The target was the bacterial large ribosomal subunit protein uL23.

Target sequence: MDSSYVIKKPLLTEKSTVEMETGRYSFEVDRRASKTDIKEAVEALYGVKVEGVQTQVRKERERRTRFGYVKPSPTKKAIVRLREGDVIELF

Starting nanobody sequence, numbered sequentially: QLQLVESGGGLVQAGGSMRLSCAASGSGRILLMGWHRQAPGKQRELVAAIFLGFELYDDSVKGRFTISRDNTKNTVYLQMNSLKVEDTAVYYCARLVYDGGRYELYWGQGTQVTVSS

Predicted starting complex, target first:
């Protein structure tokens, strides 16, 4: 898969902030992306070495709107563990 | 040690615009530059951040607020347009920094933004 389509956005939550203390970064990724696709995309995008990738398919809860219930599409989350000493910084 | 100084807050009429800036001094590798806000009686909430090469916005401010930065001055800006009374809050600058093998989250002192009807 083309690396430019793999990483949709980083995830910034209380949990993901704590996980960064151990070199782990969370991203929303394309549902079709393999662990290898994700590793290669992160290494290419940030110039770091990835030691591990964990993935999860998340189901979002149905939301009530003024127009009825909406069931959002499932999302895929990746937790990427970097080589010790590597960090992703702003440019 | 990182020190953050916010500026640009104040009183503005609904529909108006305001620009906040946050300058940082200190060392370390910066992973996040951002803005949070806390309205009276509410918890502090994310407004906008530059994080891992992305601009992230709370849904309530998308299309009205723009975050930007100037790396030569180590400064982040929040341009706030089409302000609403609901935007009234203390706005805090935030930085997530990696230094000496540790991640640290730093906050500024806060700047009051008041939107009058």
């Amino acid at each position: 898969m083309d690396s430019s389509y793999v990483i949709k956005k980083p995830l910034l939550t209380e949990k993901s902030t704590v996980e960064m203390e151990t070199g782990r970064y969370s991203f929303e990724v394309d549902r079709r992306a393999s662990k290898t696709d994700i590793k290669e995309a992160v290494e290419a995008l940030y110039g770091v070495k990835v030691e591990g990738v964990q993935t999860q398919v998340r189901k979002e809860r149905e939301r009530r709107t003024r127009f009825g219930y909406v069931k959002p599409s499932p999302t895929k989350k990746a937790i990427v563990r970097l080589r010790e000493g590597d960090v992703i910084e702003l440019f | 040690q990182l020190q953050l100084v916010e500026s640009g807050g104040g009183l503005v009429q609904a529909g108006g615009s305001m620009r906040l800036s946050c300058a940082a001094s200190g060392s370390g590798r910066i992973l996040l530059m951002g803005w949070h806000r806390q309205a009276p009686g509410k918890q502090r909430e994310l407004v906008a951040a530059i994080f891992l090469g992305f601009e992230l916005y709370d849904d309530s401010v998308k299309g009205r607020f723009t975050i930007s930065r100037d790396n030569t001055k180590n400064t982040v800006y929040l341009q706030m347009n089409s302000l609403k009374v609901e935007d009234t809050a203390v706005y805090y600058c935030a930085r997530l920094v990696y230094d000496g093998g540790r991640y640290e989250l730093y906050w500024g002192q806060g700047t009051q933004v008041t939107v009058s009807s």

All structures and binding outcomes described here are computed predictions, with no affinity measurements behind them.

Step 1 introduced L31Y/I50W/L52F/Y98L into the starting nanobody, and predicted affinity decreased sharply. Binder Leu52, in CDR2, had been nestled among target Pro10, Tyr25, Phe27, Tyr46 and Ile88, while binder Leu31 and Ile50 lay by target Leu90 and binder Tyr98 rested on target Val87. The variant could not be placed reliably. Three new aromatic rings may have crowded the interface, although no single substitution could be blamed. The starting design remained the parent sequence, which was replaced only when a variant improved on it.

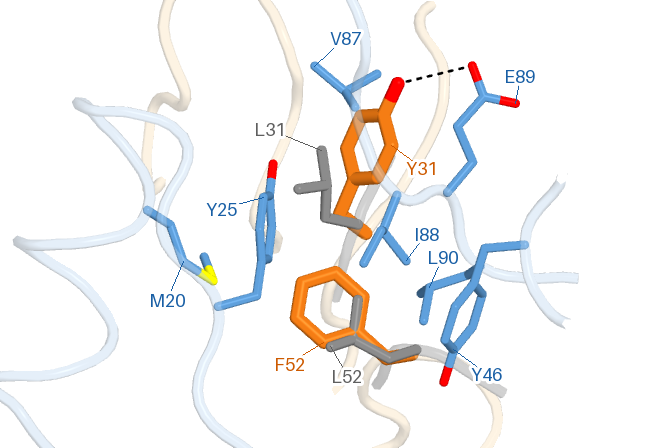
L52F and L31Y near target Tyr25, Tyr46, Ile88 and Leu90, with old side chains in gray, new ones in orange and target residues in blue. Only one of the repeated predictions is pictured each time, with dashes for its possible hydrogen bonds; the description keeps to bonds found in a majority of the models.

In step 2, R29G/L31I/L32I/I50V left predicted affinity essentially unchanged. Removing the Arg29 side chain from CDR1 eliminated a salt bridge to target Glu89. However, binder Ile31 now lay against target Val87 and Glu89, Ile32 reached target Met20 as well as Leu12, and Val50 still met target Leu90. The added packing may have offset the lost charge pair.

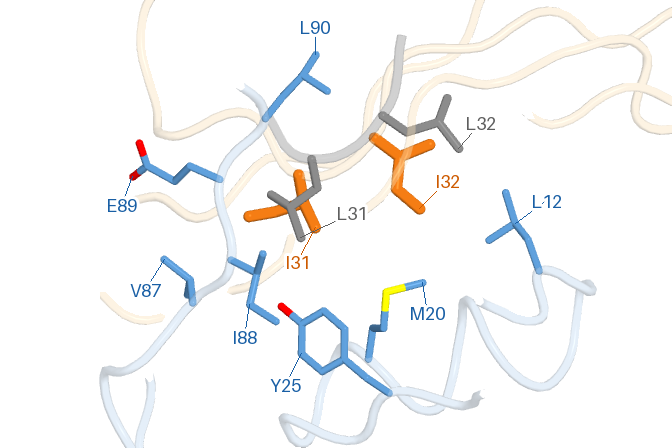
L31I and L32I beside target Leu12, Met20, Val87 and Glu89.

R29N/L31M/Y98M/Y103W, in step 3, decreased predicted affinity, and no dependable binding geometry emerged. In the parent sequence, Tyr103 of CDR3 had hydrogen-bonded to target Tyr25 and the Met20 backbone. Tryptophan lacks the tyrosine hydroxyl, and binder Asn29 lacks the charge to pair with target Glu89, but their separate effects were unresolved.

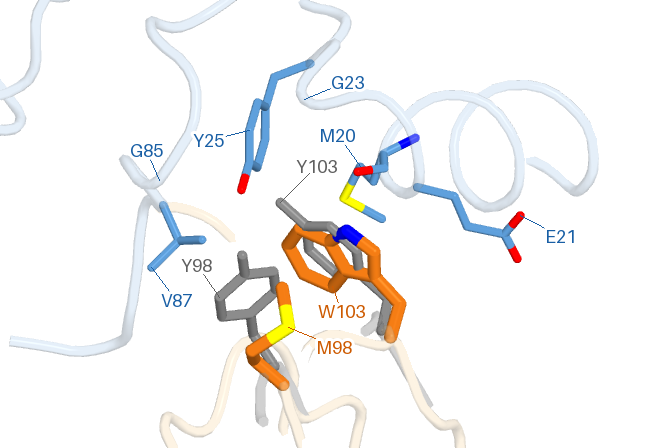
Y103W and Y98M superimposed on the parent pose, with target Met20, Glu21, Tyr25 and Val87.

Step 4 made L52M/F54L in CDR2 and also lowered predicted affinity. Binder Leu52 and Phe54 had both touched target Pro10, with Phe54 extending to target Ile7 and Lys9. A more flexible chain at one position and the loss of a ring at the other may have loosened this patch, though the model was too uncertain to define new contacts.

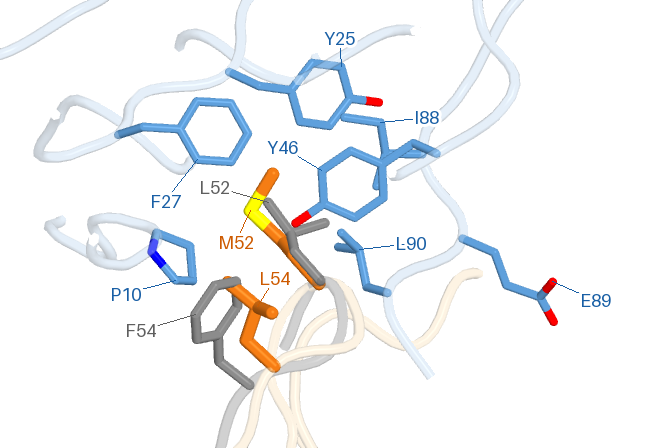
L52M and F54L with target Pro10, Tyr25, Phe27 and Tyr46.

Y98I alone, in step 5, had no appreciable effect on predicted affinity. This CDR3 residue gave up its contact with target Val87 and only grazed target Met20. Binder Tyr103 lost its hydrogen bonds, while framework Arg69 gained one to the backbone of target Leu90. An aromatic ring at position 98 therefore appeared dispensable in this background.

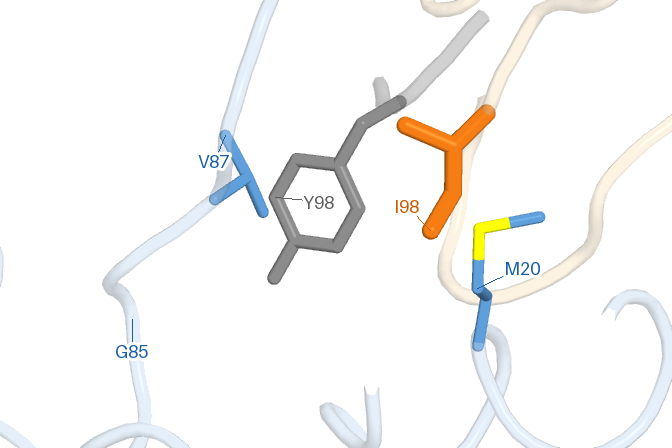
Y98I beside target Met20, Gly85 and Val87.

With L31G/Y98F in step 6, predicted affinity again held level. Binder Gly31, like the leucine before it, only skimmed target Ile88 and Leu90, whereas binder Phe98 spread across target Gly85, Asp86 and Val87. The framework picked up contacts with target Glu14 and Thr17, but binder Phe54 withdrew from target Ile7 and Lys9, suggesting that gains and losses balanced.

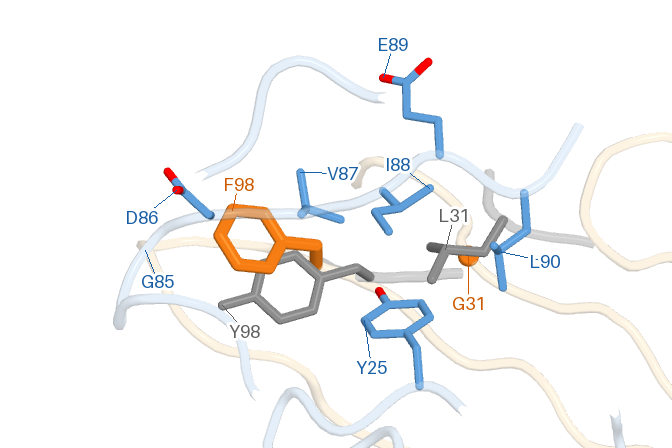
Y98F and L31G along the target segment from Gly85 to Leu90.

Step 7 tested L52F by itself, and predicted affinity decreased. The close fit of binder Leu52 among target Pro10, Tyr25, Phe27, Tyr46 and Ile88 gave way to a complex that could not be modelled with confidence. Because both side chains are hydrophobic, the bulk or shape of the ring was the likely difficulty.

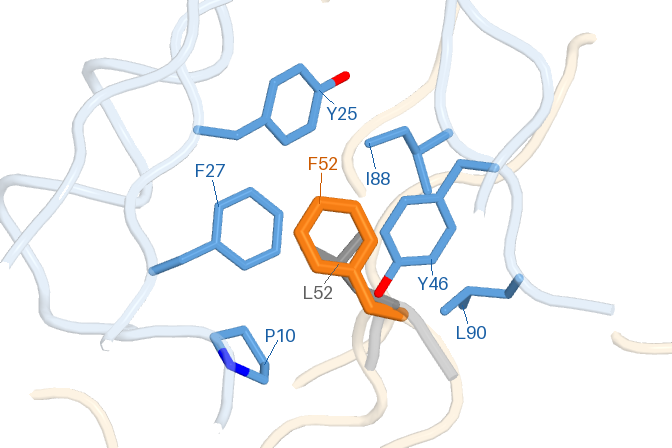
L52F among target Pro10, Tyr25, Phe27, Tyr46 and Ile88.

In step 8, L31I/F54Y increased predicted affinity. Binder Ile31 settled against target Tyr25, whereas leucine had made only marginal contacts, and binder Tyr54 retained target Lys9 and Pro10 but not Ile7. Framework His36 gained a hydrogen bond to target Glu14, which framework Arg44 also contacted, while binder Leu52 and Tyr103 each lost a hydrogen bond. The branched isoleucine may have fitted better, or the tyrosine hydroxyl may have suited the polar edge near target Lys9; neither was tested alone. This variant became the parent sequence.

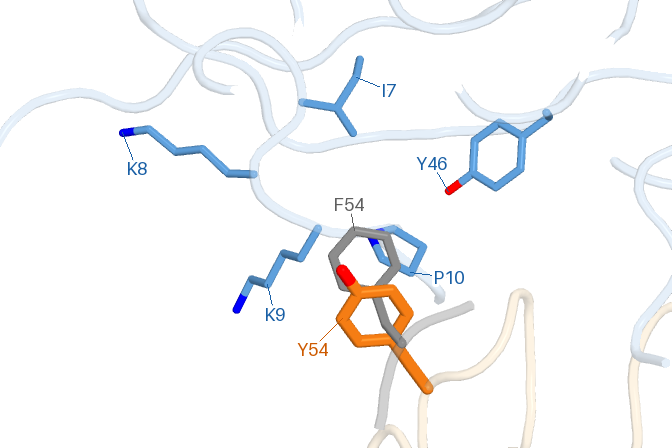
F54Y beside target Ile7, Lys8, Lys9 and Pro10.

Step 9 altered CDR1 with R29G/I30L/L32I/M33L, giving a decrease in predicted affinity. The salt bridge to target Glu89 disappeared, as did the backbone hydrogen bond between binder residue 30 and target Leu90. Binder residues 32 and 33, previously against target Leu12 and the Leu90–Phe91 pair respectively, no longer made stable contacts. Much of the loop thus appeared to disengage, although three of the substitutions were conservative.

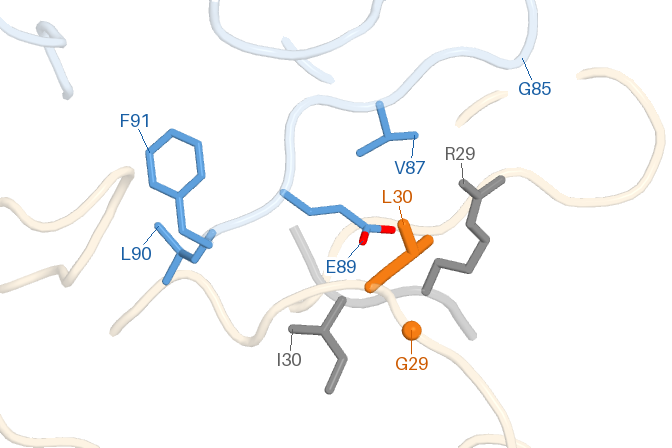
I30L and R29G near target Glu89, Leu90 and Phe91.

R29K/I31L/Y98Q/Y103T followed in step 10 and reduced predicted affinity. Binder Lys29 touched target Glu89 without forming a salt bridge, and Leu31 shifted from target Tyr25 to Val87. Binder Gln98 preserved a hydrogen bond to the target Gly85 backbone. Binder Thr103 kept only target Glu21, losing the tyrosine's wider packing and its hydrogen bonds to target Tyr25 and Asp86. Any of these losses could have contributed.

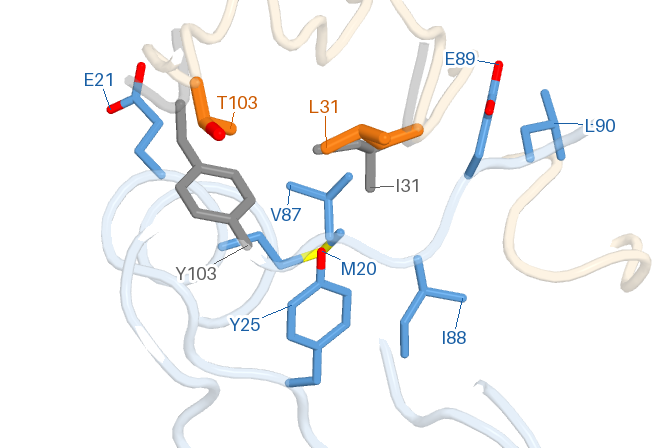
Y103T and I31L with target Met20, Glu21, Tyr25 and Val87.

Step 11, L32M, was neutral for predicted affinity. The CDR1 side chain moved from target Leu12 to target Met20, apparently exchanging one hydrophobic contact for another of similar value. The substitution was not retained.

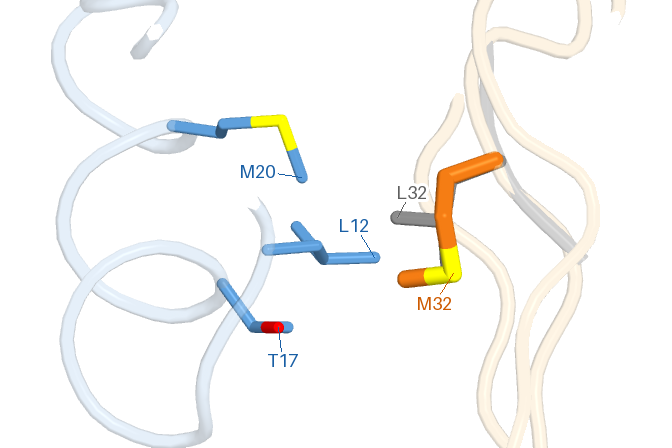
L32M near target Leu12, Thr17 and Met20.

After L105H in step 12, predicted affinity increased. Leu105 of CDR3 had leaned on the target helix at Thr17 and Glu21, hydrogen-bonding to Glu21 through its backbone. Histidine kept the Thr17 contact and also hydrogen-bonded to Glu21, and its polar ring plausibly suited this polar, acidic surface better than leucine. Elsewhere, binder Leu32 gained target Met20, while binder His36 and Leu52 lost target Thr17 and Tyr25, respectively. L105H joined L31I/F54Y in the parent sequence.

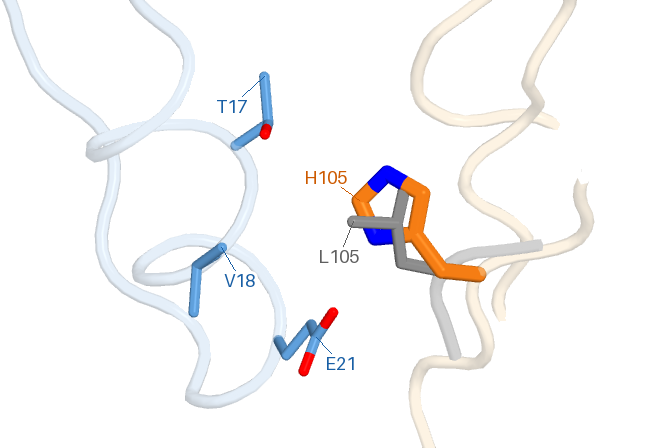
L105H facing target Thr17, Val18 and Glu21.

Y98R, in step 13, caused a large decrease in predicted affinity. Binder Arg98 lay against target Gly85 and Val87 just as tyrosine had, so the contacts did not explain the result. One possibility was the cost of partly burying a charge without a salt-bridge partner.

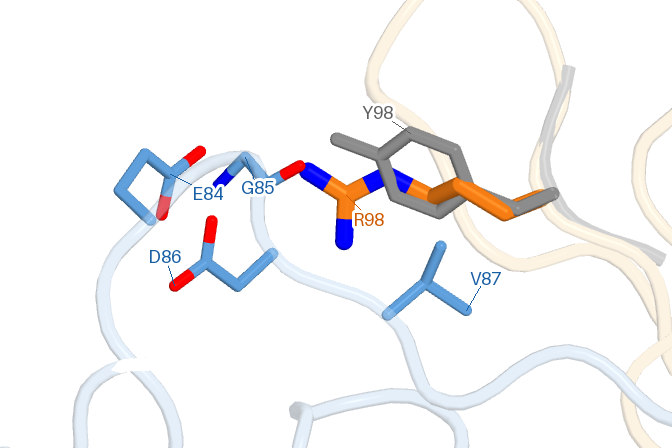
Y98R alongside target Glu84, Gly85, Asp86 and Val87.

Step 14 placed I50H in CDR2, with little change in predicted affinity. Histidine met target Leu90 as isoleucine had, and binder Leu52 regained target Tyr25. Position 50 thus seemed to tolerate a more polar side chain, but the parent sequence kept isoleucine.

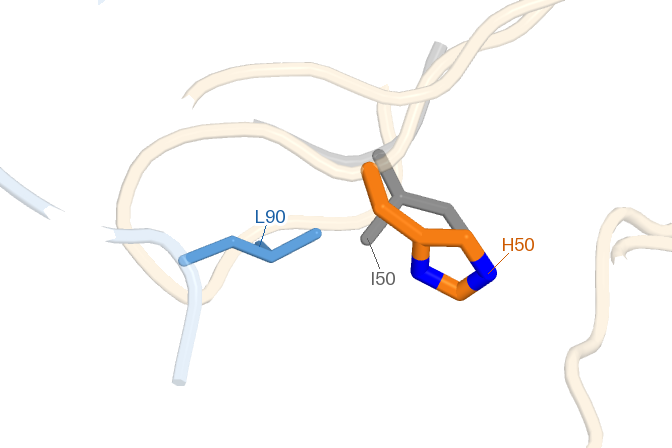
I50H next to target Leu90.

With L52I/L96I in step 15, predicted affinity fell steeply. Binder Leu52 had contacted target Pro10, Phe27, Tyr46 and Ile88, and Leu96 of CDR3 had rested on target Met20; the variant had no well-defined placement. Isoleucine branches closer to the backbone than leucine and could have disturbed either site, but the paired substitutions did not reveal which.

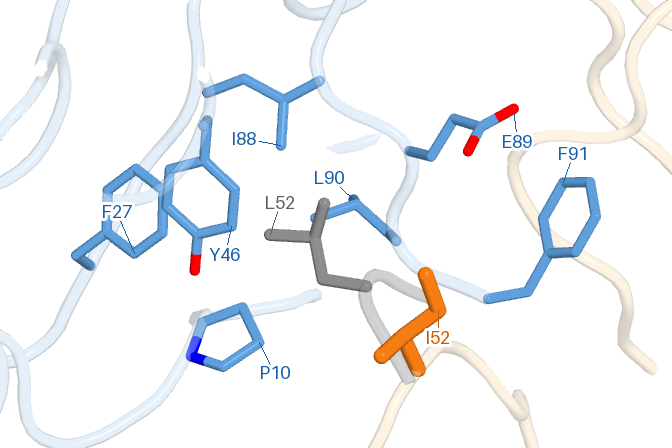
L52I near target Pro10, Phe27, Tyr46 and Ile88.

Y54P, in step 16, likewise decreased predicted affinity greatly. Binder Tyr54 had covered target Lys9 and Pro10, and no trustworthy arrangement was obtained with proline. Proline removes both the aromatic ring and the backbone amide hydrogen and restricts the chain, so it may have distorted CDR2 as well as shrinking its contact surface.

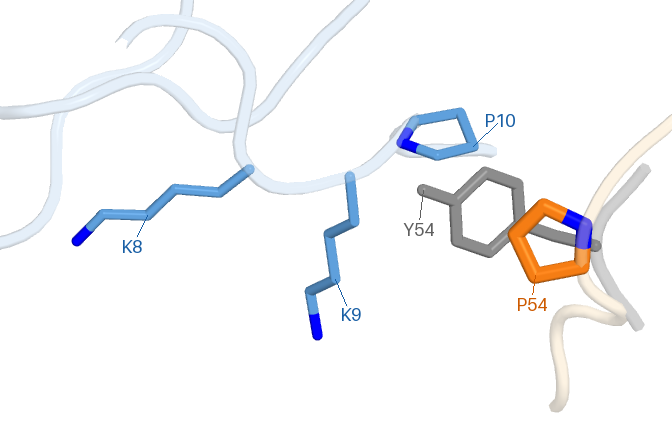
Y54P superimposed on the parent pose, with target Lys8, Lys9 and Pro10.

Step 17 combined I30V/M33A/Y54F/L56Q, and predicted affinity declined. Binder Val30 kept the backbone hydrogen bond to target Leu90 but lost packing against Leu90 and Phe91, and binder Ala33 scarcely reached Leu90. Binder Phe54 still covered target Lys9 and Pro10, while Gln56 left target Pro10 and hydrogen-bonded to the target Leu12 backbone. Thinner hydrophobic cover of the target's C terminus may have outweighed the new contacts.

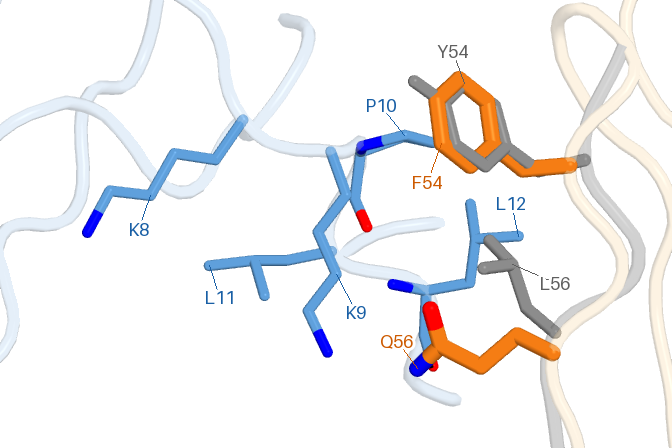
Y54F and L56Q along the target segment from Lys8 to Leu12.

I30L alone, in step 18, left predicted affinity about where it was and was not carried forward. Binder Leu30 lost target Phe91 but kept both the packing and the backbone hydrogen bond with target Leu90. This suggested that I30L by itself had not caused the CDR1 disengagement of step 9.

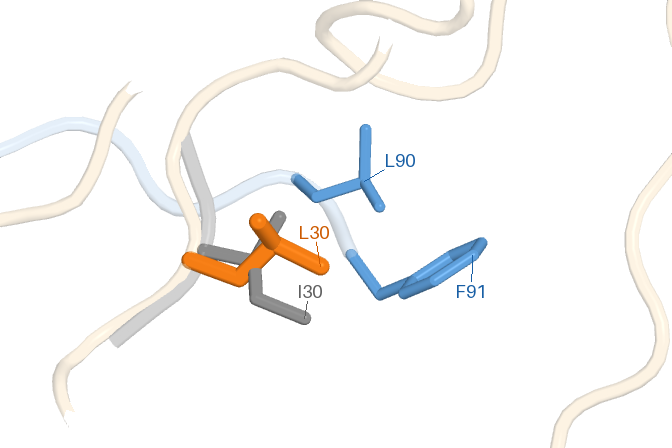
I30L beside target Leu90 and Phe91.

Step 19 introduced I50L/L52I/L56G/Y103G and produced a large increase in predicted affinity. Binder Leu50 stayed on target Leu90, and Ile52 now touched that residue too, keeping target Tyr46 but leaving Pro10, Phe27 and Ile88. Binder Gly56 only brushed target Leu12, while Gly103 replaced the tyrosine's broad contacts with a backbone-to-backbone hydrogen bond to target Glu21. Binder Leu32, Met33 and Phe51 gained target Thr17, Phe91 and Tyr46, respectively. The glycines may have let the loops settle differently, but no substitution could be credited individually. Since L52I had also appeared in step 15, either its effect depended on context or L96I had driven that decrease. All four substitutions were retained.

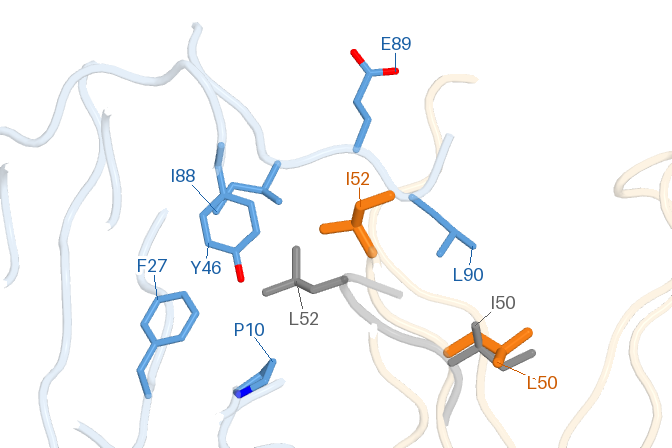
L52I and I50L with target Pro10, Tyr46, Ile88 and Leu90.

The best design overall carried L31I/I50L/L52I/F54Y/L56G/Y103G/L105H. Its predicted affinity was far above that of the starting nanobody, and its interface was modelled with confidence.

Final sequence: QLQLVESGGGLVQAGGSMRLSCAASGSGRIILMGWHRQAPGKQRELVAALFIGYEGYDDSVKGRFTISRDNTKNTVYLQMNSLKVEDTAVYYCARLVYDGGRGEHYWGQGTQVTVSS

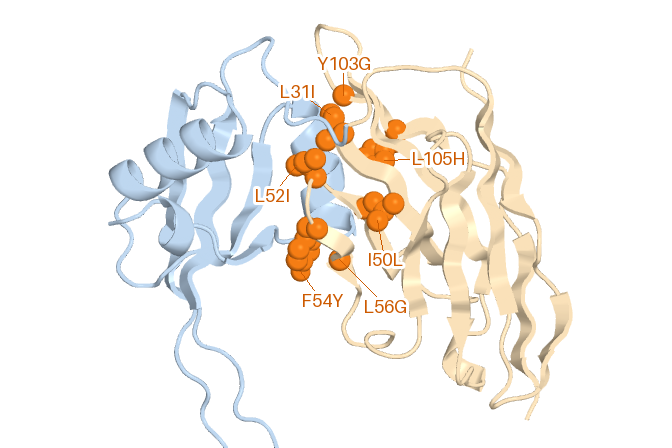
The whole final complex, with the target in pale blue, the binder in pale orange and side chains that differ from the start as orange spheres.

Taken together, the predictions favored hydrophobic cover of target Leu90 and Phe91, supplied by binder Ile30, Met33, Leu50 and Ile52 and accompanied by a backbone hydrogen bond from residue 30. Binder Ile31, Leu32, Phe51 and Leu96 extended this packing across the target surface around Met20 and Tyr25, and an aromatic residue at position 54 lay over target Lys9 and Pro10. The target's acidic residues were best matched with polar partners: Glu21 with binder His105, Arg102 and the Gly103 backbone, and Glu14 with framework His36 and Arg44. Of these, only His105 was supported by a single substitution. Binder Arg29 paired with target Glu89, although one variant lost that bridge at no net cost.

The predictions disfavored phenylalanine at binder position 52, proline at 54, arginine at 98 and combinations that stripped CDR1 packing from the target's C terminus. They tolerated Leu30, Met32, His50 and Ile98 individually. Large side chains were not needed at positions 56 and 103, where the design with the highest predicted affinity carried glycines alongside Leu50 and Ile52.